# Nanobody variants against quinol monooxygenase YgiN

The target was quinol monooxygenase YgiN from an unclassified Candidatus Kentron.

Target sequence: MSVNVFVELKVKKDRLDEFKVFMEEQISAMVGREGFFSVTFTQSQDDPSMFFLLSAWDTEERCQEHREWRREKGDIDTFKEYLVEDPRRIVCNQIKHTENKGKQSG

Starting nanobody, numbered sequentially along the chain: QVQLQESGGGLVQAGGSLRLSCKASGIVSSIFSMTWYRQAPGKERELVALIYDNGRASTVDSVKGRFTISRDNVQNTVYLEMNNLKPEDTAVYYCNAALKKEDDSYWGQGTQVTVSS

Predicted complex (target, then binder):
Amino acid sequence: MSVNVFVELKVKKDRLDEFKVFMEEQISAMVGREGFFSVTFTQSQDDPSMFFLLSAWDTEERCQEHREWRREKGDIDTFKEYLVEDPRRIVCNQIKHTENKGKQSG
Amino acid sequence: QVQLQESGGGLVQAGGSLRLSCKASGIVSSIFSMTWYRQAPGKERELVALIYDNGRASTVDSVKGRFTISRDNVQNTVYLEMNNLKPEDTAVYYCNAALKKEDDSYWGQGTQVTVSS
């Protein structure tokens, strides 16, 4: 995996459940997109209004293409209505990925 | 401010259908989303379906294919069509409206749905 993108999201307190549904649909729509490897969507235990995305992409360019596609659909505007402030976004080179579990089950 | 009034609940046999309505009044032009929640006895309130001001709709996996959310912009009413009802769908169903540029949301008083086996 080539790059990881961390996104920190502060969500309006009365919109948490709606945001989860919105994000789950956005994430499901990513399946099959070229250059997309994975995404983990998480919520802070200490502050339930804080959410984090960790995505993995072939290149930063592939991630940017996905963001432009979402903008063209108007999904960025909907996304912004959930947030208290602009997202914080950090692009990282992946150094190593390791999983502790054995093979998958059907 | 927005006021919400739910209707359409009742007692139905398993496999049956109901249509819930949520009529919005007040400053309805600022509504960002309308959402149906439900709460069964002893359980936390859970989101079931939502619809945005642009007409895009979503349902959670547990009811996908059985429940459909829709809206009538002329009457400012959101519907929840519930088909193939199961005893597990028994709950009080609540309508919620989220407004643009506000953190708070507005709730209706709820309507009881009871599905007998």

Nothing was measured in the laboratory; all structures and outcomes were computed predictions.

## CDR3 and CDR2

D104I, in CDR3, was flagged as probably binding more tightly than the starting design. The binder's Asp104 had made a backbone hydrogen bond to target Arg15, which Ile104 only grazed, and binder Asp103 now approached the like charge of target Asp14. These contacts did not explain the gain, although shedding a negative charge near Asp14 may have helped. The variant became the parent.

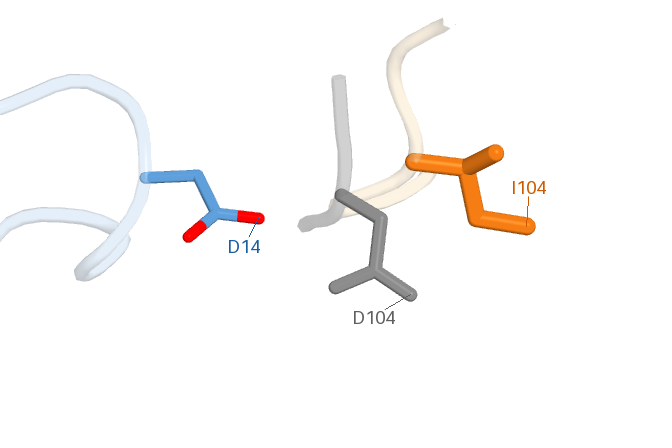
D104I near target Asp14, with the old side chain gray, the new one orange and target residues blue. Each close-up shows one of several predicted models, with close polar atoms joined by dashes; some don't hold up in repeat predictions, and the text doesn't count them.

Y52H in CDR2 and S105N in CDR3 were evaluated together, and the prediction was favorable. Like the tyrosine, binder His52 lay against target Phe22, Thr78 and Tyr82 and hydrogen-bonded to Tyr82. Binder Ser105 had lacked a stable contact, whereas Asn105 brushed target Asp14, Arg15 and Glu18. Binder Ser33 and Asn54 gained hydrogen bonds to target Glu18 and Thr78, respectively. Neither change could be credited alone, and both were kept.

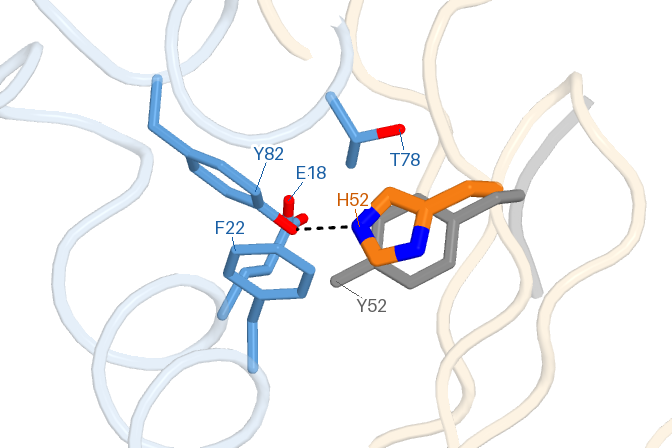
Y52H with target Glu18, Phe22, Thr78 and Tyr82.

For L50A with T59I, both in CDR2, predicted binding was much lower. Binder Ala50 still met target Glu18, as leucine had, and position 59 remained peripheral near target Glu25. Elsewhere, binder Ser58, Lys101 and Asp103 lost contacts with target Glu25, Lys12 and Asp14, respectively. Alanine may have underfilled the leucine's space, but the two changes were not separated, and both were dropped.

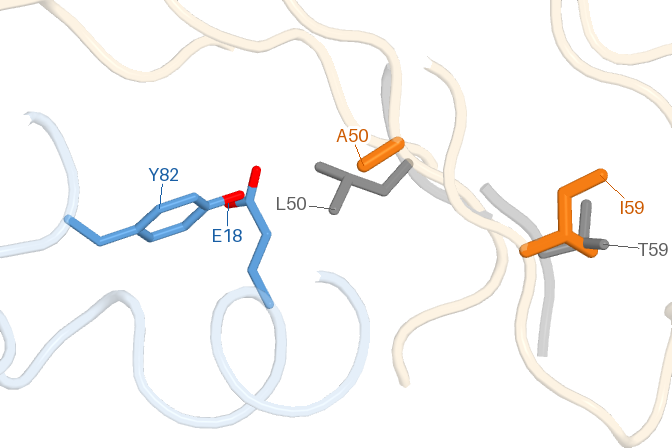
L50A and T59I with target Glu18 and Tyr82.

Against the target, the L50P variant was predicted to perform far worse than the parent. Binder Pro50 rested on target Val21 instead of Glu18. Proline has a shorter reach than leucine and no backbone NH, so it may have disturbed the strand supporting CDR2. Leucine was retained.

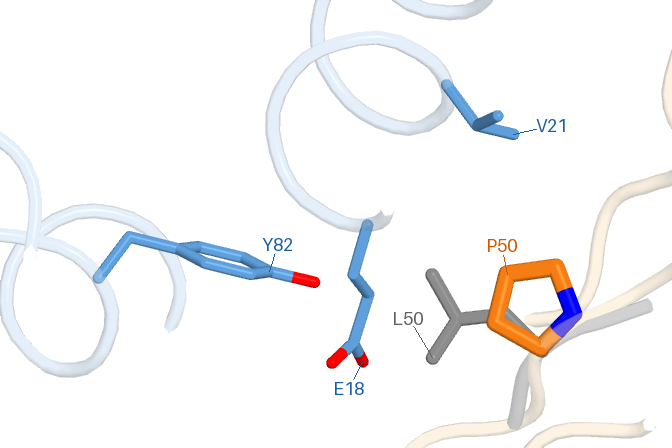
L50P with target Glu18, Val21 and Tyr82.

## CDR1 and CDR2 against the target helices

F32N, in CDR1, was flagged as probably looser than the parent. Binder Phe32 had covered target Thr78, Glu81 and Tyr82. Asn32 kept only Glu81 and turned to target Arg15, forming a hydrogen bond, while binder Leu99 and Glu102 lost their backbone bonds to that arginine. The new polar contact apparently could not replace a broad aromatic surface, and the change was discarded.

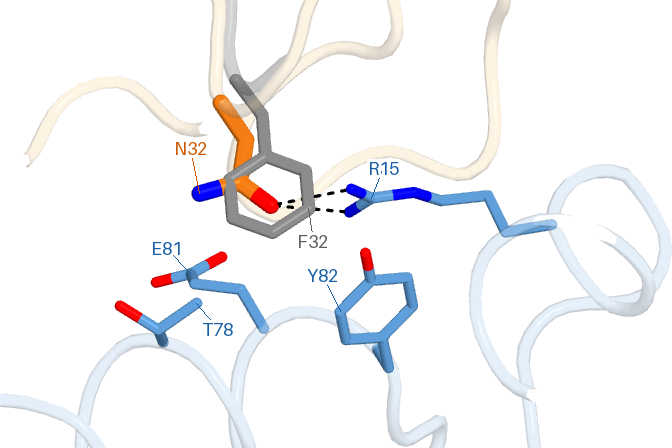
F32N with target Arg15, Thr78, Glu81 and Tyr82.

The computed verdict on S58D, in CDR2, was strongly unfavorable. Binder Ser58 had sat against target Glu25, but the variant could not be placed reliably on the target. Repulsion between neighboring carboxylates was a plausible cause, and the parent stood.

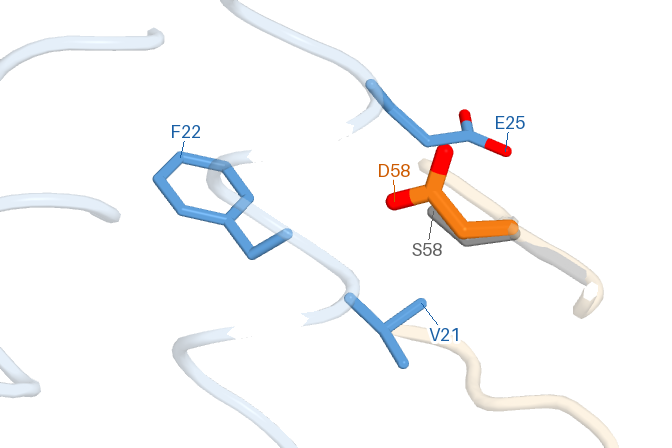
S58D overlaid on the parent's pose, with target Val21, Phe22 and Glu25.

For L50W, modelled binding fell sharply. Binder Leu50 had rested on target Glu18, whereas the tryptophan variant yielded no trustworthy arrangement. The indole was probably too bulky for this space, and it was not kept.

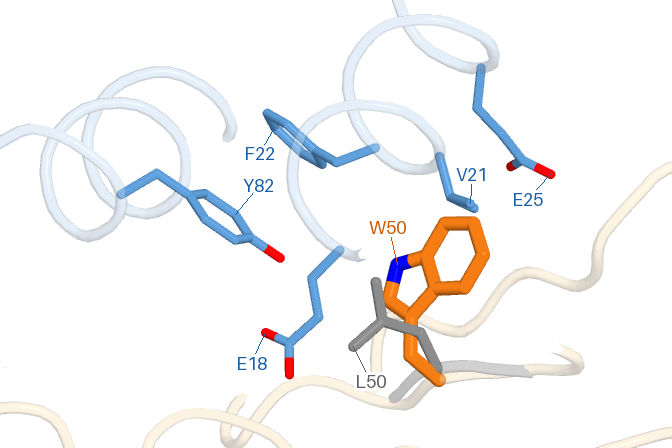
L50W overlaid on the parent's pose, with target Glu18, Val21, Phe22, Glu25 and Tyr82.

The variant combining F32V with R56N, in CDR2, was predicted to perform far worse than the parent. Binder Val32 only skimmed target Arg15 and Glu81, giving up the ring's packing on Thr78 and Tyr82. Binder Asn56 removed an approach to the like-charged target Lys73 but also the salt bridge to target Asp75. Either loss could have mattered, and the pair was set aside.

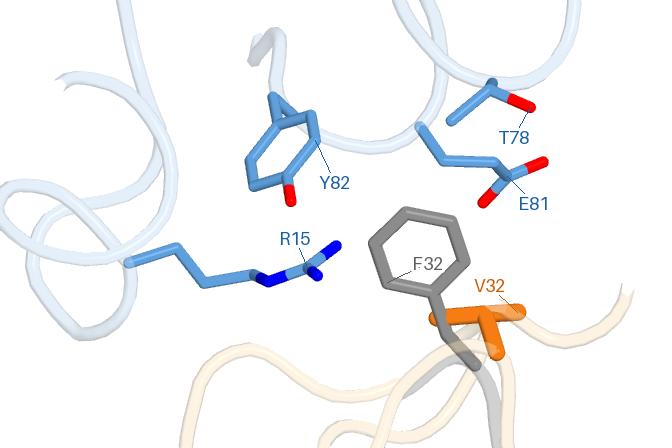
F32V with target Arg15, Thr78, Glu81 and Tyr82.

S58I was flagged as probably tighter than the parent. Where binder Ser58 had touched only target Glu25, Ile58 also reached Val21 and Phe22, and binder Arg56 settled against Phe22. A branched hydrocarbon likely suited this nonpolar patch of helix, burying it without bringing a charge to Glu25. The variant became the parent.

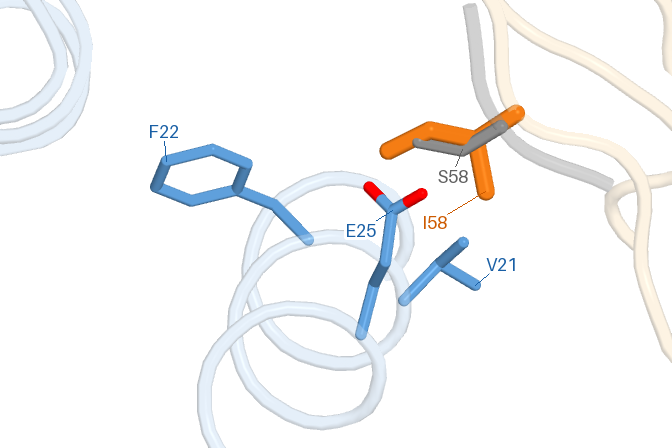
S58I with target Val21, Phe22 and Glu25.

L50H was evaluated next, and the prediction was unfavorable. Binder His50 kept the leucine's contacts with target Glu18 and Val21 and added a hydrogen bond to target Tyr82. However, binder His52 stopped packing against Tyr82, and binder Ser33 and Thr35 lost hydrogen bonds to Glu18 as Tyr37 gained one. A polar ring seemed to fit less well than leucine, which stayed.

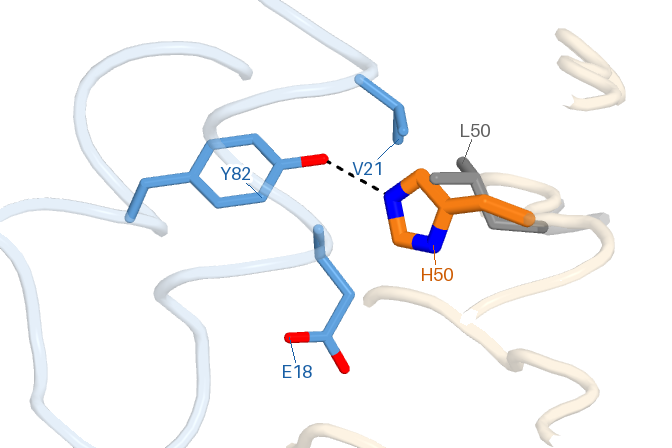
L50H with target Glu18, Val21 and Tyr82.

For H52Y with I104E, expected binding was lower. Binder Tyr52 reproduced the histidine's contacts with target Phe22, Thr78 and Tyr82. Binder Glu104 lost the backbone bond to target Arg15 that Ile104 made in this parent, and binder Asn54, Arg56 and Lys101 each lost a contact. Restoring a negative charge near target Asp14 may have contributed, but neither change was isolated, and neither was kept.

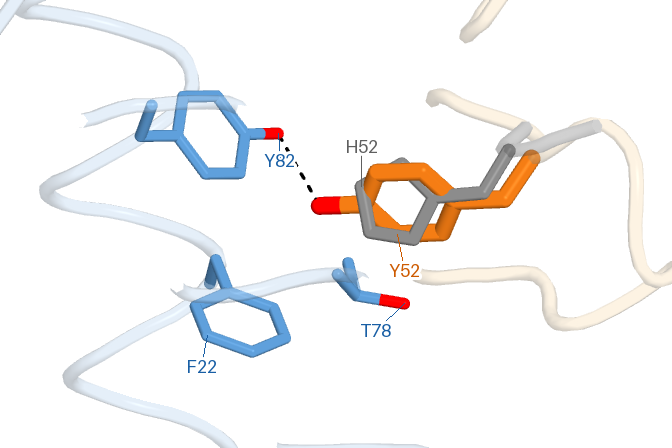
H52Y with target Phe22, Thr78 and Tyr82.

The L50R variant was predicted to fare far worse than the parent. Binder Leu50 had packed against target Glu18 and Val21; with arginine, the position of the nanobody became uncertain. Despite the nearby acid, a long, charged side chain was presumably hard to bury here, and the change was dropped.

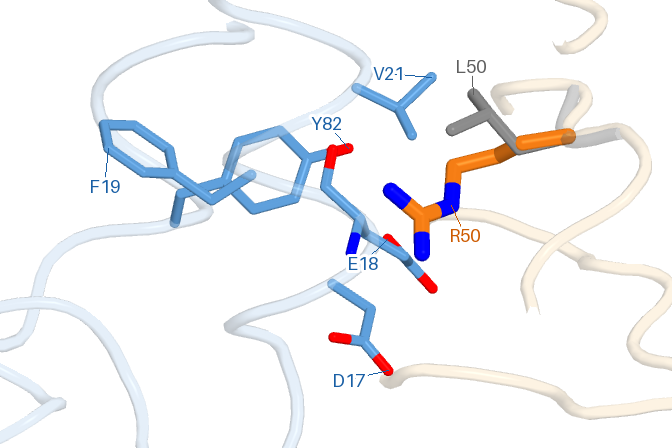
L50R overlaid on the parent's pose, with target Asp17, Glu18, Phe19, Val21 and Tyr82.

## CDR3 and the neighboring CDR2 surface

K100H, in CDR3, was flagged as probably tighter than the parent. Binder Lys100 had scarcely reached target Glu81, whereas His100 lay against it and formed a hydrogen bond. Target Lys12 gained a backbone bond from binder Glu102 and a salt bridge with binder Asp103, although binder Ser33, His52 and Asn54 each lost a contact. The less flexible imidazole may have steadied the loop. This variant became the parent.

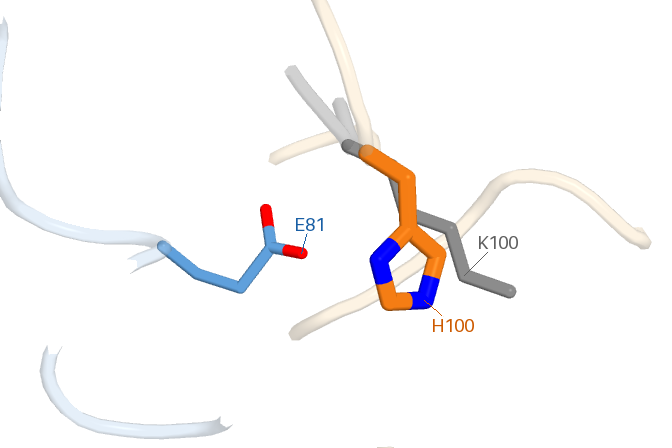
K100H with target Glu81.

The computed verdict on H52V was unfavorable. Binder Val52 kept contact with target Thr78 but lost the histidine's packing on Phe22 and hydrogen bond to Tyr82. Histidine and tyrosine had both supplied these contacts, suggesting that the position needed a ring with a polar group. His52 was retained.

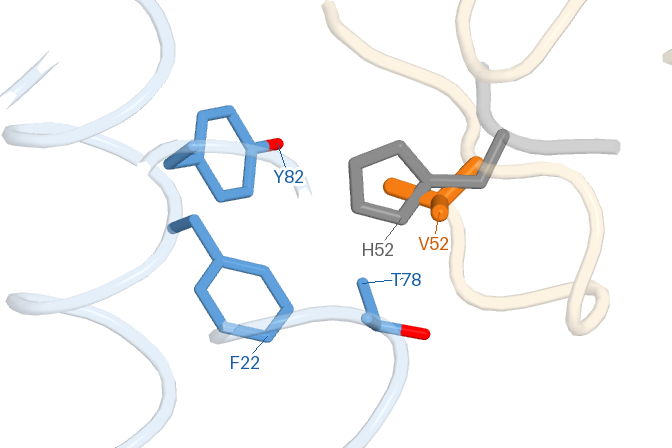
H52V with target Phe22, Thr78 and Tyr82.

For A98W, in CDR3, predicted binding was lower. Binder Ala98 had touched only target Arg15, while Trp98 also reached Lys12, Glu81 and Tyr82. Yet binder Leu99 lost its backbone bond to Arg15, and binder Glu102 and Asp103 lost contacts with Lys12. The large ring probably displaced the rest of the loop, so broader contact at one position brought no net gain. Alanine stayed.

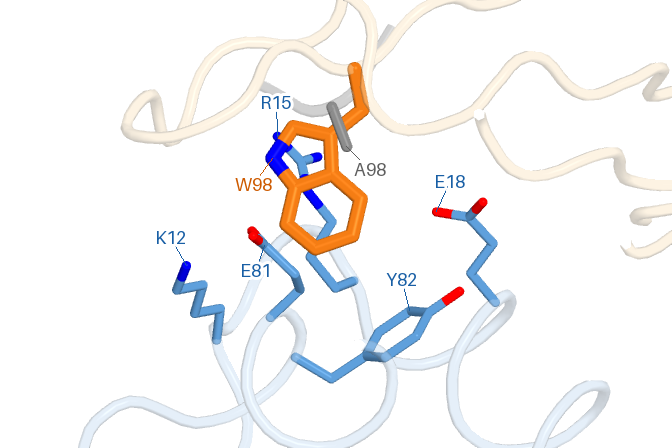
A98W with target Lys12, Arg15, Glu18, Glu81 and Tyr82.

The N105Q variant was predicted to perform worse than the parent. By this stage, binder Asn105 hydrogen-bonded to target Asp14 and Arg15. Gln105 still packed on Asp14 and bonded to its backbone, but lost a second bond to Asp14 and the one to Arg15. The binder's Asp103 salt bridge to target Lys12 also disappeared. One extra methylene apparently misaligned this network, and asparagine was retained.

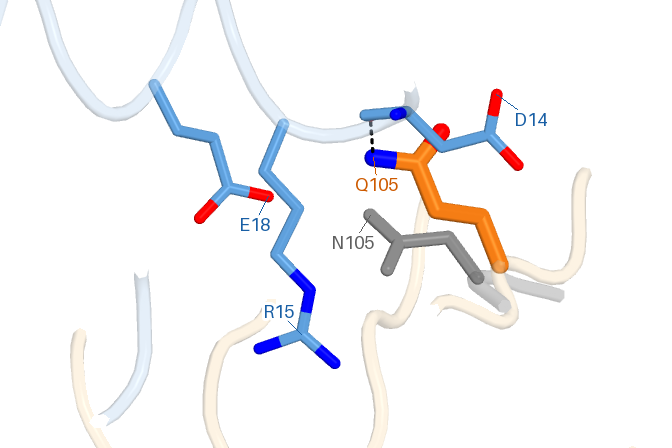
N105Q with target Asp14, Arg15 and Glu18.

## The surface around target Asp75 and Thr78

R56E was flagged as probably looser than the parent. Binder Arg56 had rested on target Phe22 and formed a salt bridge with Asp75. Glu56 found a hydrogen bond to target Gln26 but placed a negative charge near Asp75. Exchanging attraction for repulsion likely outweighed the new bond, and the change was discarded.

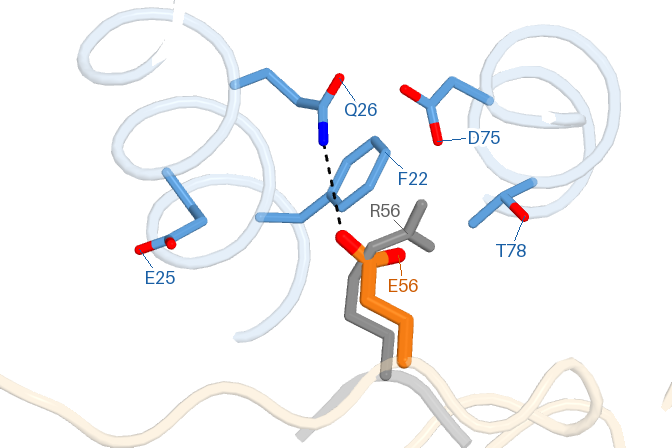
R56E with target Phe22, Glu25, Gln26, Asp75 and Thr78.

F32Y was evaluated, and the prediction was strongly unfavorable. Binder Tyr32 preserved the phenylalanine's packing on target Thr78, Glu81 and Tyr82 and added a hydrogen bond to the Thr78 backbone. The contacts did not account for so large a decline, though accommodating the hydroxyl may have carried a cost. Phe32 was retained.

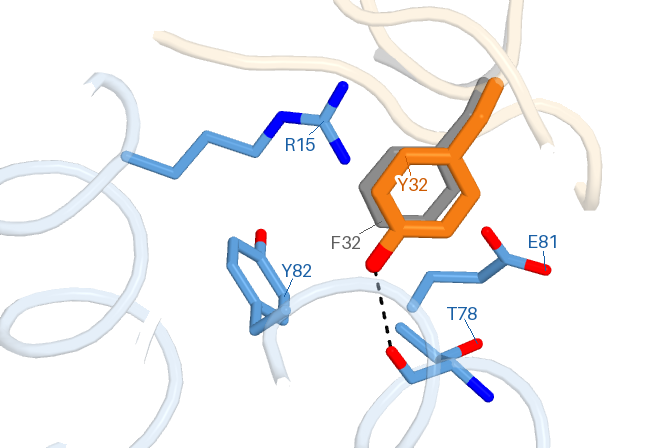
F32Y with target Arg15, Thr78, Glu81 and Tyr82.

## The interface as a whole

The best design carried Y52H, S58I, K100H, D104I and S105N. It was predicted to bind far better than the starting nanobody, with a confidently modelled interface.

Final sequence: QVQLQESGGGLVQAGGSLRLSCKASGIVSSIFSMTWYRQAPGKERELVALIHDNGRAITVDSVKGRFTISRDNVQNTVYLEMNNLKPEDTAVYYCNAALHKEDINYWGQGTQVTVSS

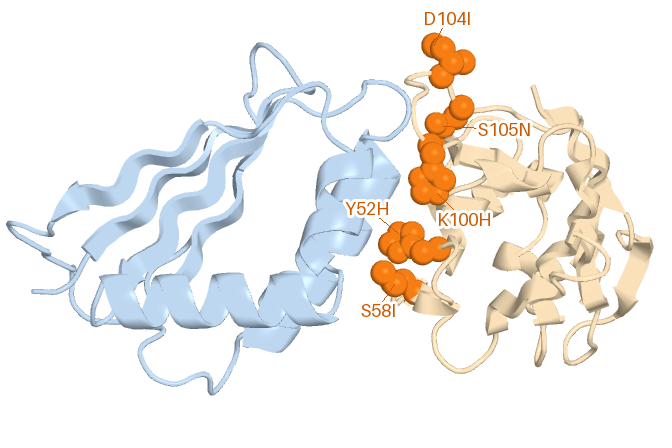
The final complex, with the target pale blue, the binder pale orange and the changed side chains as orange spheres.

On the target's helices, the predictions favored closely fitted packing. Binder Phe32 covered target Thr78, Glu81 and Tyr82, while binder Leu50 and Ile58 met the patch spanning target Glu18, Val21, Phe22 and Glu25. Framework residues Tyr37 and Leu47 also met target Glu18, but were never varied. Binder position 52 suited a ring able to hydrogen-bond to target Tyr82, position 56 a positive charge facing target Asp75, and position 100 a histidine against target Glu81.

At the target loop bearing Lys12, Asp14 and Arg15, the predictions favored preserving the binder's CDR3 hydrogen bonds and Asp103 salt bridge, with a small residue at 98, isoleucine rather than an acid at 104, and the short amide of asparagine at 105. They disfavored acids at binder positions 56 and 58, bulk at 98, and every replacement tried for Phe32 or Leu50, even those that added a hydrogen bond.